# Sequence variants of a minibinder against an Amycolatopsis septum formation-related domain-containing protein

Target, the septum formation-related domain-containing protein from Amycolatopsis (possibly a single domain of it): MASRTPARRTLTTGLLAAALVLSGCATEVGGRAVAGSTGGTQPAPSKAPAPSKGPVAEPGQCVLGTSPAPVDCAKPHHVEVTKAGTFGPELPAARPEADVIFKAALPECRAEAAKYLGSTDFDASTLAAWMLWAPADEWAAGNRWYRCGVAQLATDGKAVERTGSVKGALTGEKFFEFQVCSAVKPLEAAVKRIACTEPHHAEGLRVVTMGKPTDPLPSPEEFNAAARPVCGETLTKYLGTATREDVVATWRWPSQTEWEQGFTNLTCFAQTDVAVTGTLRNIGTAPLPGG

Starting binder: MNRLVRRFLNLFKRYVDSGGDDFEELEDEMERVADEMARNGLDEELDALFEEMEREAQEVLGERQQFRFFRFLKRLKRKAR

The predicted pose of the binder on its target:
């Protein structure tokens, strides 16, 4: 073990250092001209959490960037809000670590995402559940709000800036407009998101719900037994044929730690050995696209 | 800006921009820099960085990357004590 300094964490960052050229020590000491002297320390607004003073977006509204302030979903936004709530006694009064807050909201926010998007299959898509929650100062003041939402993920995993709503976007065949594609084979590695117009090895088909996070993680044998008939049948429908061997059904399941967190789904994929540059949907017995 | 703080921020930016592809290597390096920051009395800077990283991750990372990152952040905070 390297030498430990008993760390008392305080709020100073490199981002704040860039802003601290300005006013860095206005706190509880007298006089506003001196750093650290303003009772209500006005942290530089560089990268500070969104202020607690303004409205927080409600269901049916959107947010842009770092602020929880509402914007119209017809305008540029990153997240559409699906549910508003407040944490209760299930969490400690002192603000817990972010992983505890995240775990507390995740099952509800994933369920709300499925309702909003019109499908439980969103893990096979570029759309994802999203969560926002009160920053430390609001939590200290007793305002322990959270918001569930949805966002579209870019290939780098960041929320896409978009206009217009994705409500109902995964209903029926609309799912394929948001289908995830993978640059790597899911049999070999975790999905690496890529545009479906680029060379890819896999296309997301559907999700299989495998249980609750409080259930034991299924064994590999249990996952395979659940996935094989469902993912196989799904692939047959997707291709429009049962007779080709150059596209296979594959699936991925969560790790123990992911399961305990609330990621309890298995995802089915269509996978190819050679990269394709177009959709496998409805290709029947035709040659692989771009092959 | 302190050299260690700048290095830590650069590693975090790379973490976010990688989409999680190289997170093991980046996490290891961030741990080393955080340890050095703690040894050099930069506890206030570390705490501020941890809060900013939590907020930024919440805004930009998808839920699975957020989960991994928040567990990593918790580990960093424990080590820095």
């Amino acid at each position: 073990m390297a030498s430990r300094t008993p760390a008392r964490r305080t709020l100073t960052t490199g981002l704040l250092a860039a802003a601290l050229v300005l006013s860095g020590c206005a706190t509880e000491v007298g006089g506003r001209a001196v750093a650290g002297s303003t009772g209500g320390t006005q942290p530089a607004p560089s990268k500070a959490p969104a202020p607690s003073k303004g409205p927080v977006a409600e269901p049916g509204q959107c947010v842009l960037g770092t602020s929880p302030a509402p914007v119209d979903c017809a305008k540029p936004h990153h997240v559409e809000v699906t549910k508003a709530g407040t944490f209760g006694p299930e969490l400690p009064a002192a603000r817990p670590e972010a992983d505890v807050i995240f775990k507390a909201a995740l099952p509800e926010c994933r369920a709300e995402a499925a309702k909003y998007l019109g499908s439980t299959d969103f893990d096979a898509s570029t759309l994802a559940a999203w969560m926002l929650w009160a920053p430390a100062d609001e939590w200290a003041a007793g305002n322990r709000w959270y918001r569930c939402g949805v966002a579209q993920l870019a290939t780098d995993g960041k929320a896409v800036e978009r206009t217009g709503s994705v409500k109902g976007a995964l209903t029926g065949e609309k799912f394929f407009e948001f289908q995830v594609c993978s640059a790597v084979k899911p049999l070999e590695a975790a999905v690496k998101r890529i545009a479906c117009t680029e060379p890819h090895h896999a296309e997301g088909l559907r999700v299989v719900t495998m249980g609750k996070p409080t259930d034991p993680l299924p064994s590999p044998e249990e996952f395979n037994a659940a996935a094989r008939p469902v993912c196989g049948e799904t692939l047959t429908k997707y291709l429009g044929t049962a007779t080709r061997e150059d596209v296979v059904a594959t699936w991925r399941w969560p790790s123990q730690t992911e399961w305990e967190q609330g990621f309890t789904n298995l995802t089915c994929f269509a996978q190819t050995d050679v990269a394709v540059t177009g959709t496998l949907r409805n290709i029947g017995t035709a040659p692989l696209p771009g092959g | 800006m302190n050299r260690l703080v700048r290095r830590f921020l650069n590693l975090f930016k790379r973490y976010v921009d990688s989409g999680g592809d190289d997170f093991e290597e980046l996490e290891d390096e961030m741990e080393r820099v955080a340890d050095e920051m703690a040894r050099n009395g930069l506890d206030e800077e570390l705490d501020a960085l941890f809060e900013e990283m939590e907020r930024e991750a919440q805004e930009v990372l998808g839920e699975r990357q957020q989960f991994r990152f928040f567990r990593f952040l918790k580990r960093l905070k424990r080590k820095a004590r």

All structures and binding outcomes described here came from computational prediction, and none was measured.

## M1I

The first swap was M1I, and the binder's predicted hold on the target was neither tighter nor looser. It replaced the flexible methionine in the binder's N-terminal loop with a branched hydrophobic residue. Neither sequence could be placed on the target with confidence, so there were no dependable contacts to compare. The starting design remained the current lead.

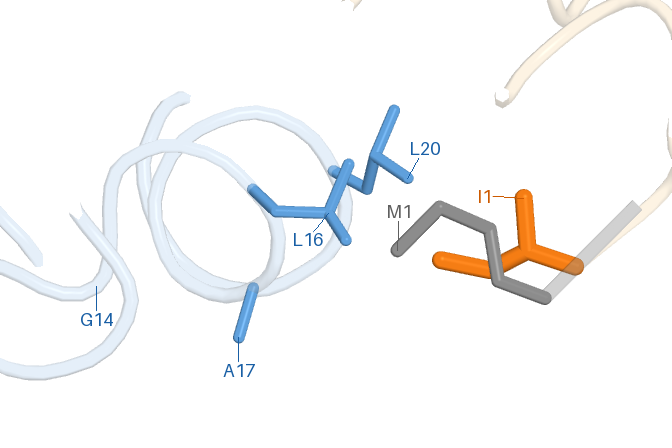
The M1I swap near target G14, L16, A17 and L20, with the old side chain in gray, the new one in orange and target residues in blue. Only one of the repeated predictions is pictured each time, with dashes for its possible hydrogen bonds; some don't hold up in repeat predictions, and the text doesn't count them.

## A38Q

The computed reading on A38Q was a probable loss in affinity. A small alanine in binder helix 2 became a longer, polar glutamine. The binding geometry was uncertain both before and after, so the decline could not be traced to any contact. The swap was dropped.

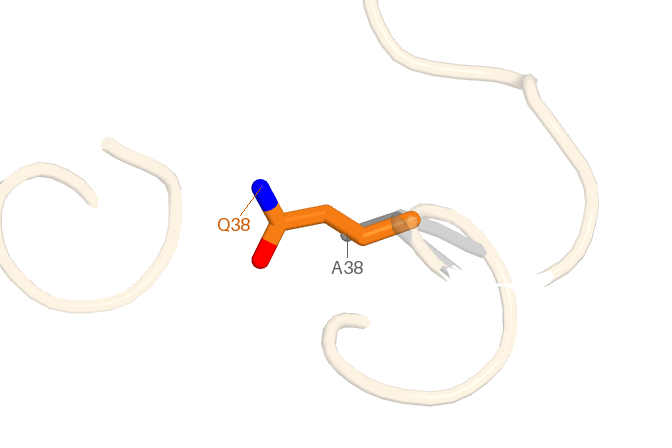
The A38Q swap, with the old binder laid onto the new pose and no target residue close enough to draw.

## L61V and A80I

When L61V and A80I were introduced together, the predicted verdict for binding was impairment. The first shortened a side chain in the loop between binder helices 3 and 4, and the second added bulk near the end of helix 4. The model again found no reliable placement, and the contributions of the swaps could not be separated. Neither was kept.

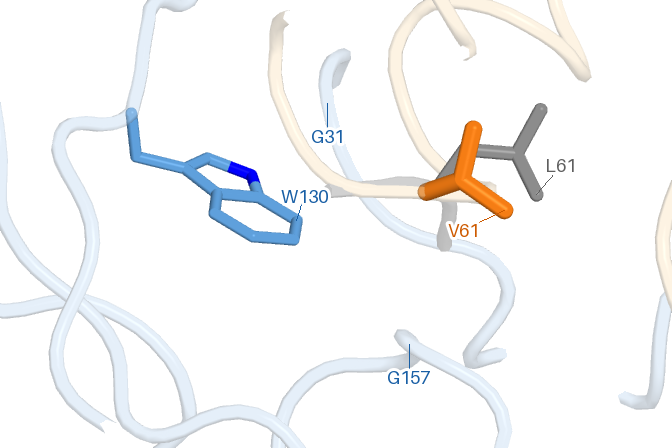
The L61V swap, shown with target G31, W130 and G157.

## D43R and R55I

This variant combined D43R and R55I, and its predicted hold on the target was far tighter. The binder now adopted a credible pose. Both positions lay in binder helix 3, where I55 rested against the target loop residue T66 and R43 made no persistent contact with the target.

Isoleucine offers a compact nonpolar surface that can suit the methyl group of a threonine, so it may have fitted this site better than a long, charged arginine. The charge reversal at position 43 could also have acted indirectly, however, and neither swap was tested alone. The variant became the current lead with both.

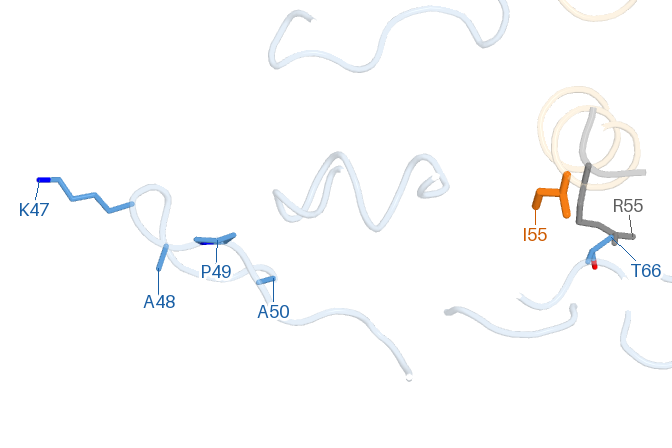
The R55I swap, shown with target K47, A48, P49, A50 and T66.

## E51Q and K74R

For E51Q with K74R, the prediction was probably no real difference in affinity. Binder E51 had only grazed target A136, and Q51 had no lasting target contact. In binder helix 4, R74 did what K74 had done, lying against target E97 and D99 and forming a salt bridge with D99.

The pose shifted, but retaining a positive charge at position 74 and altering a marginal contact at position 51 were consistent with the flat result. The current lead was unchanged.

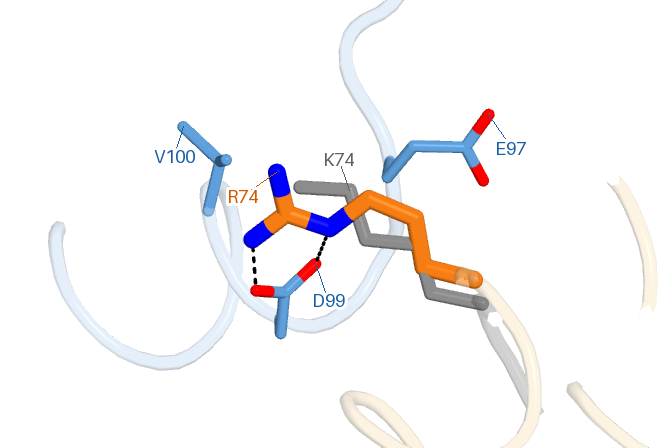
The K74R swap, shown with target E97, D99 and V100.

## D17Y

With D17Y introduced, binding was predicted to be impaired. D17, in binder helix 1, had formed a salt bridge with K158 in a target loop. Tyrosine only brushed that lysine, and the pose moved. A neutral ring cannot supply the countercharge of a carboxylate, which plausibly accounted for the loss. Aspartate was retained.

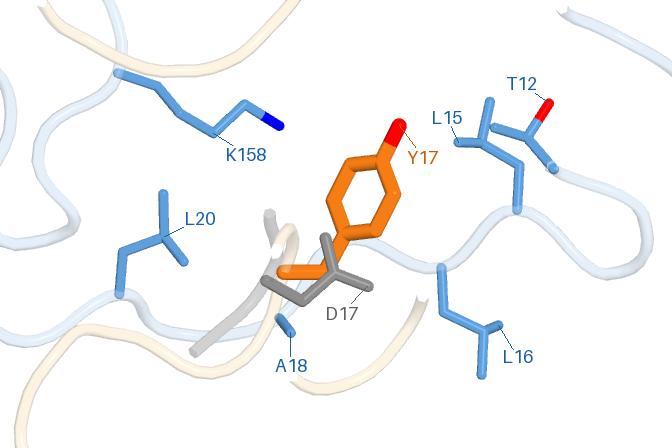
The D17Y swap, shown with target T12, L15, L16, A18, L20 and K158.

## F70M

The next swap, F70M, left the modelled hold on the target far looser. F70, in binder helix 4, had nestled against target A98, D99, F102 and W133, a patch where a helix and a strand each contributed an aromatic residue. With methionine, the binder no longer had a dependable pose.

Methionine is hydrophobic but lacks the broad, rigid face of a phenyl ring. The result suggested that this patch required shape or aromatic character as well as hydrophobicity. The current lead kept F70.

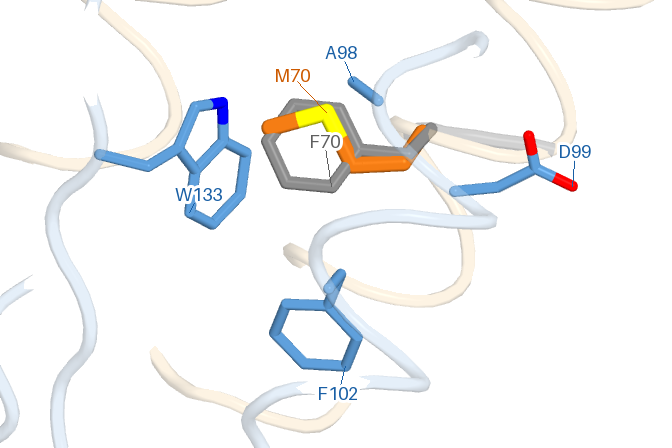
The F70M swap, with the variant laid onto the earlier design's pose beside target A98, D99, F102 and W133.

## K74T

The computed reading on K74T was a probable gain in affinity. Binder K74 had lain against target E97 and D99, with a salt bridge to D99. In a shifted pose, T74 still contacted both residues but formed a hydrogen bond to D99 instead.

A positive charge was therefore not required beside these acidic residues. A short hydroxyl-bearing side chain gives up less freedom on binding than lysine or arginine, and it may have let the helix settle more favorably. This variant became the current lead.

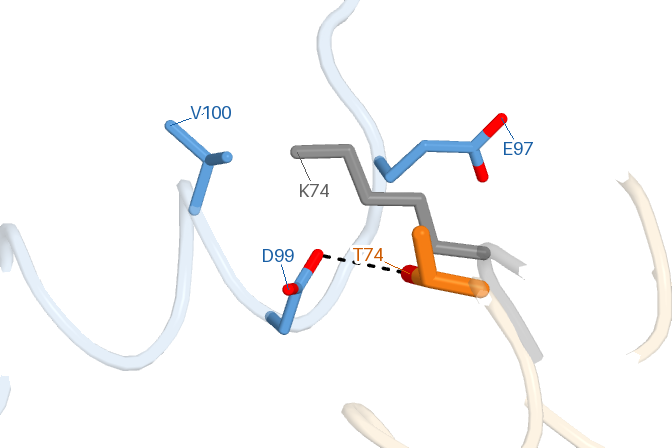
The K74T swap, shown with target E97, D99 and V100.

## D17I

When D17I was introduced, the predicted verdict was severe impairment. The salt bridge from binder D17 to target K158 disappeared, and isoleucine found no stable partner on the target. The pose shifted and brought binder R71 against target D99, which evidently did not compensate.

Both uncharged replacements at position 17 had thus removed the same ion pair and fared worse, supporting the inference that the negative charge mattered. The swap was discarded.

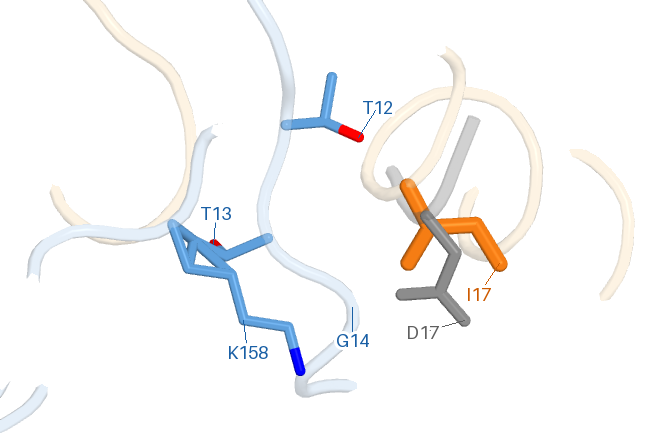
The D17I swap, shown with target T12, T13, G14 and K158.

## F70K

The swap F70K made the predicted hold on the target far looser. The packing of binder F70 against target A98, D99, F102 and W133 gave way to a complex that could not be modelled with confidence.

Lysine might in principle have paired with D99, but it also brought a charge to a largely nonpolar patch. Like methionine, it offered a flexible chain in place of a ring, and the missing ring was the simplest explanation for both results. F70 stayed in the current lead.

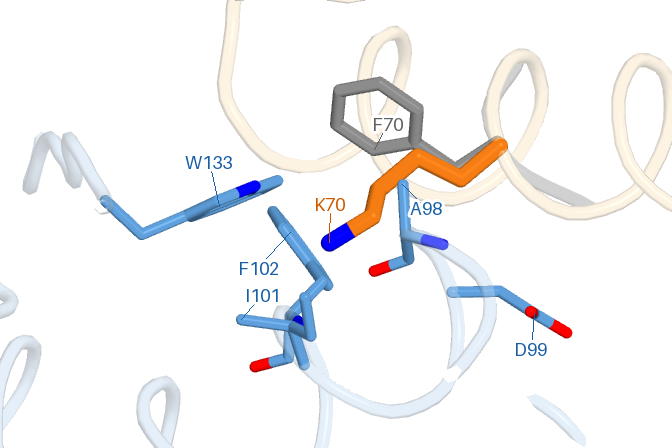
The F70K swap, with the variant laid onto the earlier design's pose beside target A98, D99, I101, F102 and W133.

## F12M

For F12M, the prediction was a probable loss in affinity. Neither side chain at this position in binder helix 1 made a sustained contact with the target. The pose nevertheless changed, and binder Q58 lost a hydrogen bond to the backbone of target W133.

Direct contacts did not explain the result. One possibility was that F12 supported the binder's own helical packing and so helped position distant interface residues. The swap was not carried forward.

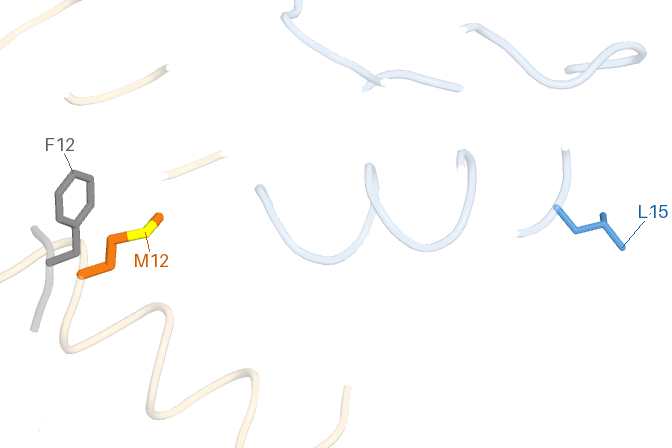
The F12M swap, shown with target L15.

## Q65W

With Q65W introduced, the computed verdict for binding was impairment. Q65, early in binder helix 4, had lightly touched target D156, G157 and R193. Tryptophan kept no consistent target contact, and the shifted pose added a salt bridge between binder E52 and target R32.

The bulky indole may have been a poor match for this polar edge, although the original contacts were too slight to establish a cause. The current lead kept Q65.

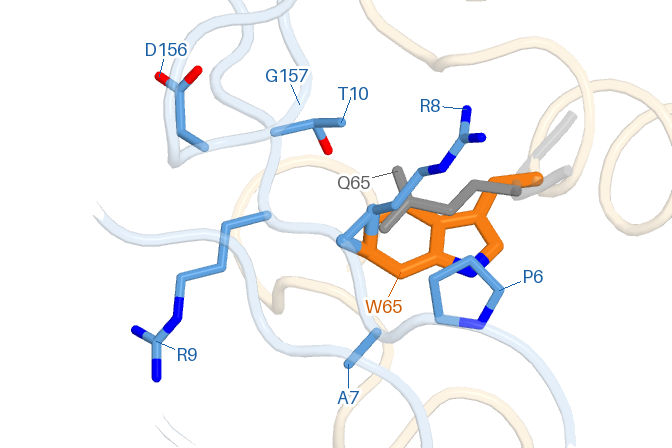
The Q65W swap, shown with target P6, A7, R8, R9, T10, D156 and G157.

## L61M

The swap L61M gave a tighter predicted hold on the target. In the loop between binder helices 3 and 4, leucine and methionine alike made only glancing contact with target W130 and G157, so the contacts did not account for the gain.

The pose did move, and an unbranched, flexible side chain may have accommodated that adjustment more easily. The variant became the current lead.

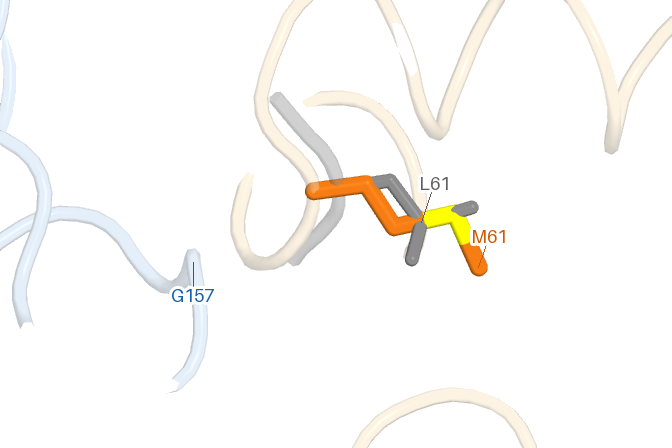
The L61M swap, shown with target G157.

## V60I and T74R

The computed reading on V60I with T74R was a probable loss in affinity. Binder V60, at the end of helix 3, had skimmed target G157, K158 and A159. The larger I60 also reached target T12 and W130, though all of these contacts remained faint. Binder T74 had lain against target E97 and hydrogen-bonded to D99, whereas R74 packed against both and formed a salt bridge with D99.

The pose shifted, and the decline could not be assigned to either swap alone. It was at least consistent with the earlier preference for threonine over a long basic residue at position 74. Neither swap was kept.

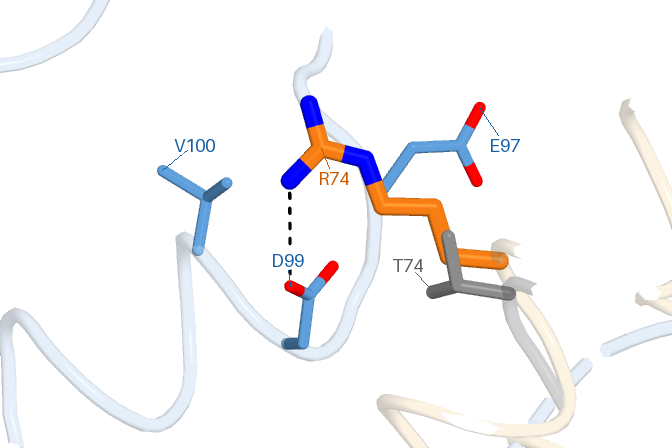
The T74R swap, shown with target E97, D99 and V100.

## E59A

When E59A was introduced, the predicted verdict for binding was improvement. E59, in binder helix 3, had pressed against target G65 and T66, while alanine contacted only T66. In the adjusted pose, binder V60 gained a backbone-to-backbone hydrogen bond with target A159. Binder E63 also came to rest on target A128 and hydrogen-bonded to the backbone of A129.

Removing a carboxylate that had no charged partner on the target may have allowed this end of the helix to seat more closely. Binder Q58 lost its hydrogen bond to the target W133 backbone, as it had with F12M, so that bond appeared dispensable here. This variant became the current lead.

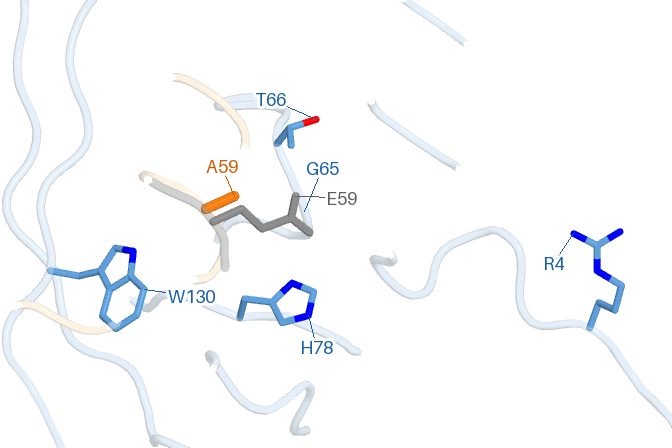
The E59A swap, shown with target R4, G65, T66, H78 and W130.

## M61E

The swap M61E left the predicted hold on the target far looser. Like methionine, glutamate only grazed target W130 and G157, and it also brushed K158 without forming a salt bridge. The larger changes lay elsewhere in the displaced pose. Binder D21 lost its salt bridge with target K192, and binder E63 lost both its packing on target A128 and its hydrogen bond to the A129 backbone.

An unpaired charge beside the target tryptophan may have disturbed the loop and the contacts that depended on its placement. M61 was retained.

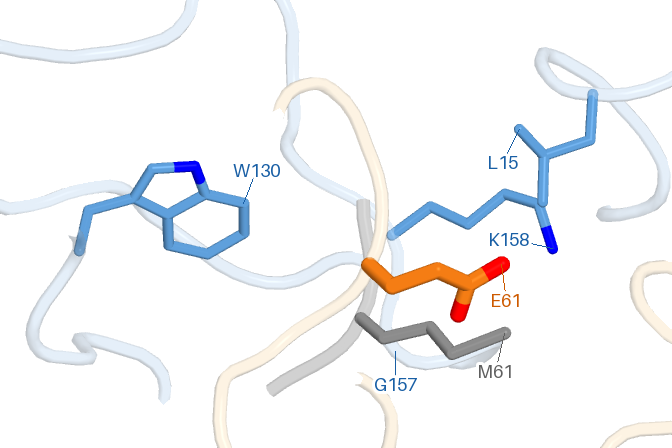
The M61E swap, shown with target L15, W130, G157 and K158.

## Final design

The best design overall was the variant that introduced E59A, which carried D43R, R55I, E59A, L61M and K74T relative to the start. It was predicted to bind far better than the starting design, and its interface was modelled with confidence.

Final binder: MNRLVRRFLNLFKRYVDSGGDDFEELEDEMERVADEMARNGLREELDALFEEMEIEAQAVMGERQQFRFFRFLTRLKRKAR

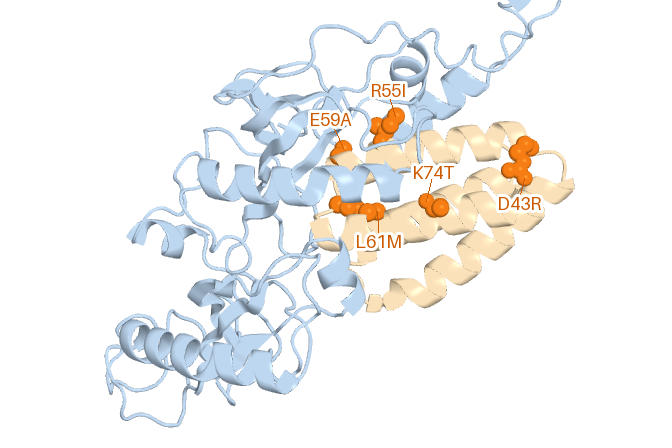
The whole final complex, with the target in pale blue, the binder in pale orange and the side chains that differ from the start as orange spheres.

## What the predictions favored at this target

The predictions favored an aromatic ring at binder position 70, set against target A98, D99, F102 and W133. Nearby, binder Q66 and F67 also covered target F102, with F67 extending to T257, E258, Q261 and F263. Binder Q58 lay along target L132 and W133, while binder M1 and L9 met target L20 and L16. These supporting roles were seen in the final model but were not tested by swaps in that pose.

Complementary charges surrounded this packing, with the clearest evidence for an acidic binder residue at position 17 opposite target K158. The final model also paired binder D21, E54, E63, R64 and K77 with target K192, R95, R110, D123 and E97, respectively, although E63 and R64 each sat near a like charge as well. At binder position 74, a short hydrogen-bonding threonine was favored over lysine, despite the lysine's salt bridge to target D99.

Against target T66, the favored designs presented nonpolar side chains, with alanine at binder position 59 and isoleucine at 55, the latter introduced only alongside D43R. Methionine was preferred at position 61, between V60 and G62, whose backbones hydrogen-bonded to target A159 and G157. The predictions argued against replacing F70 or F12 with a flexible chain, removing the charge at 17, placing glutamate at 59 or 61, or adding tryptophan at 65.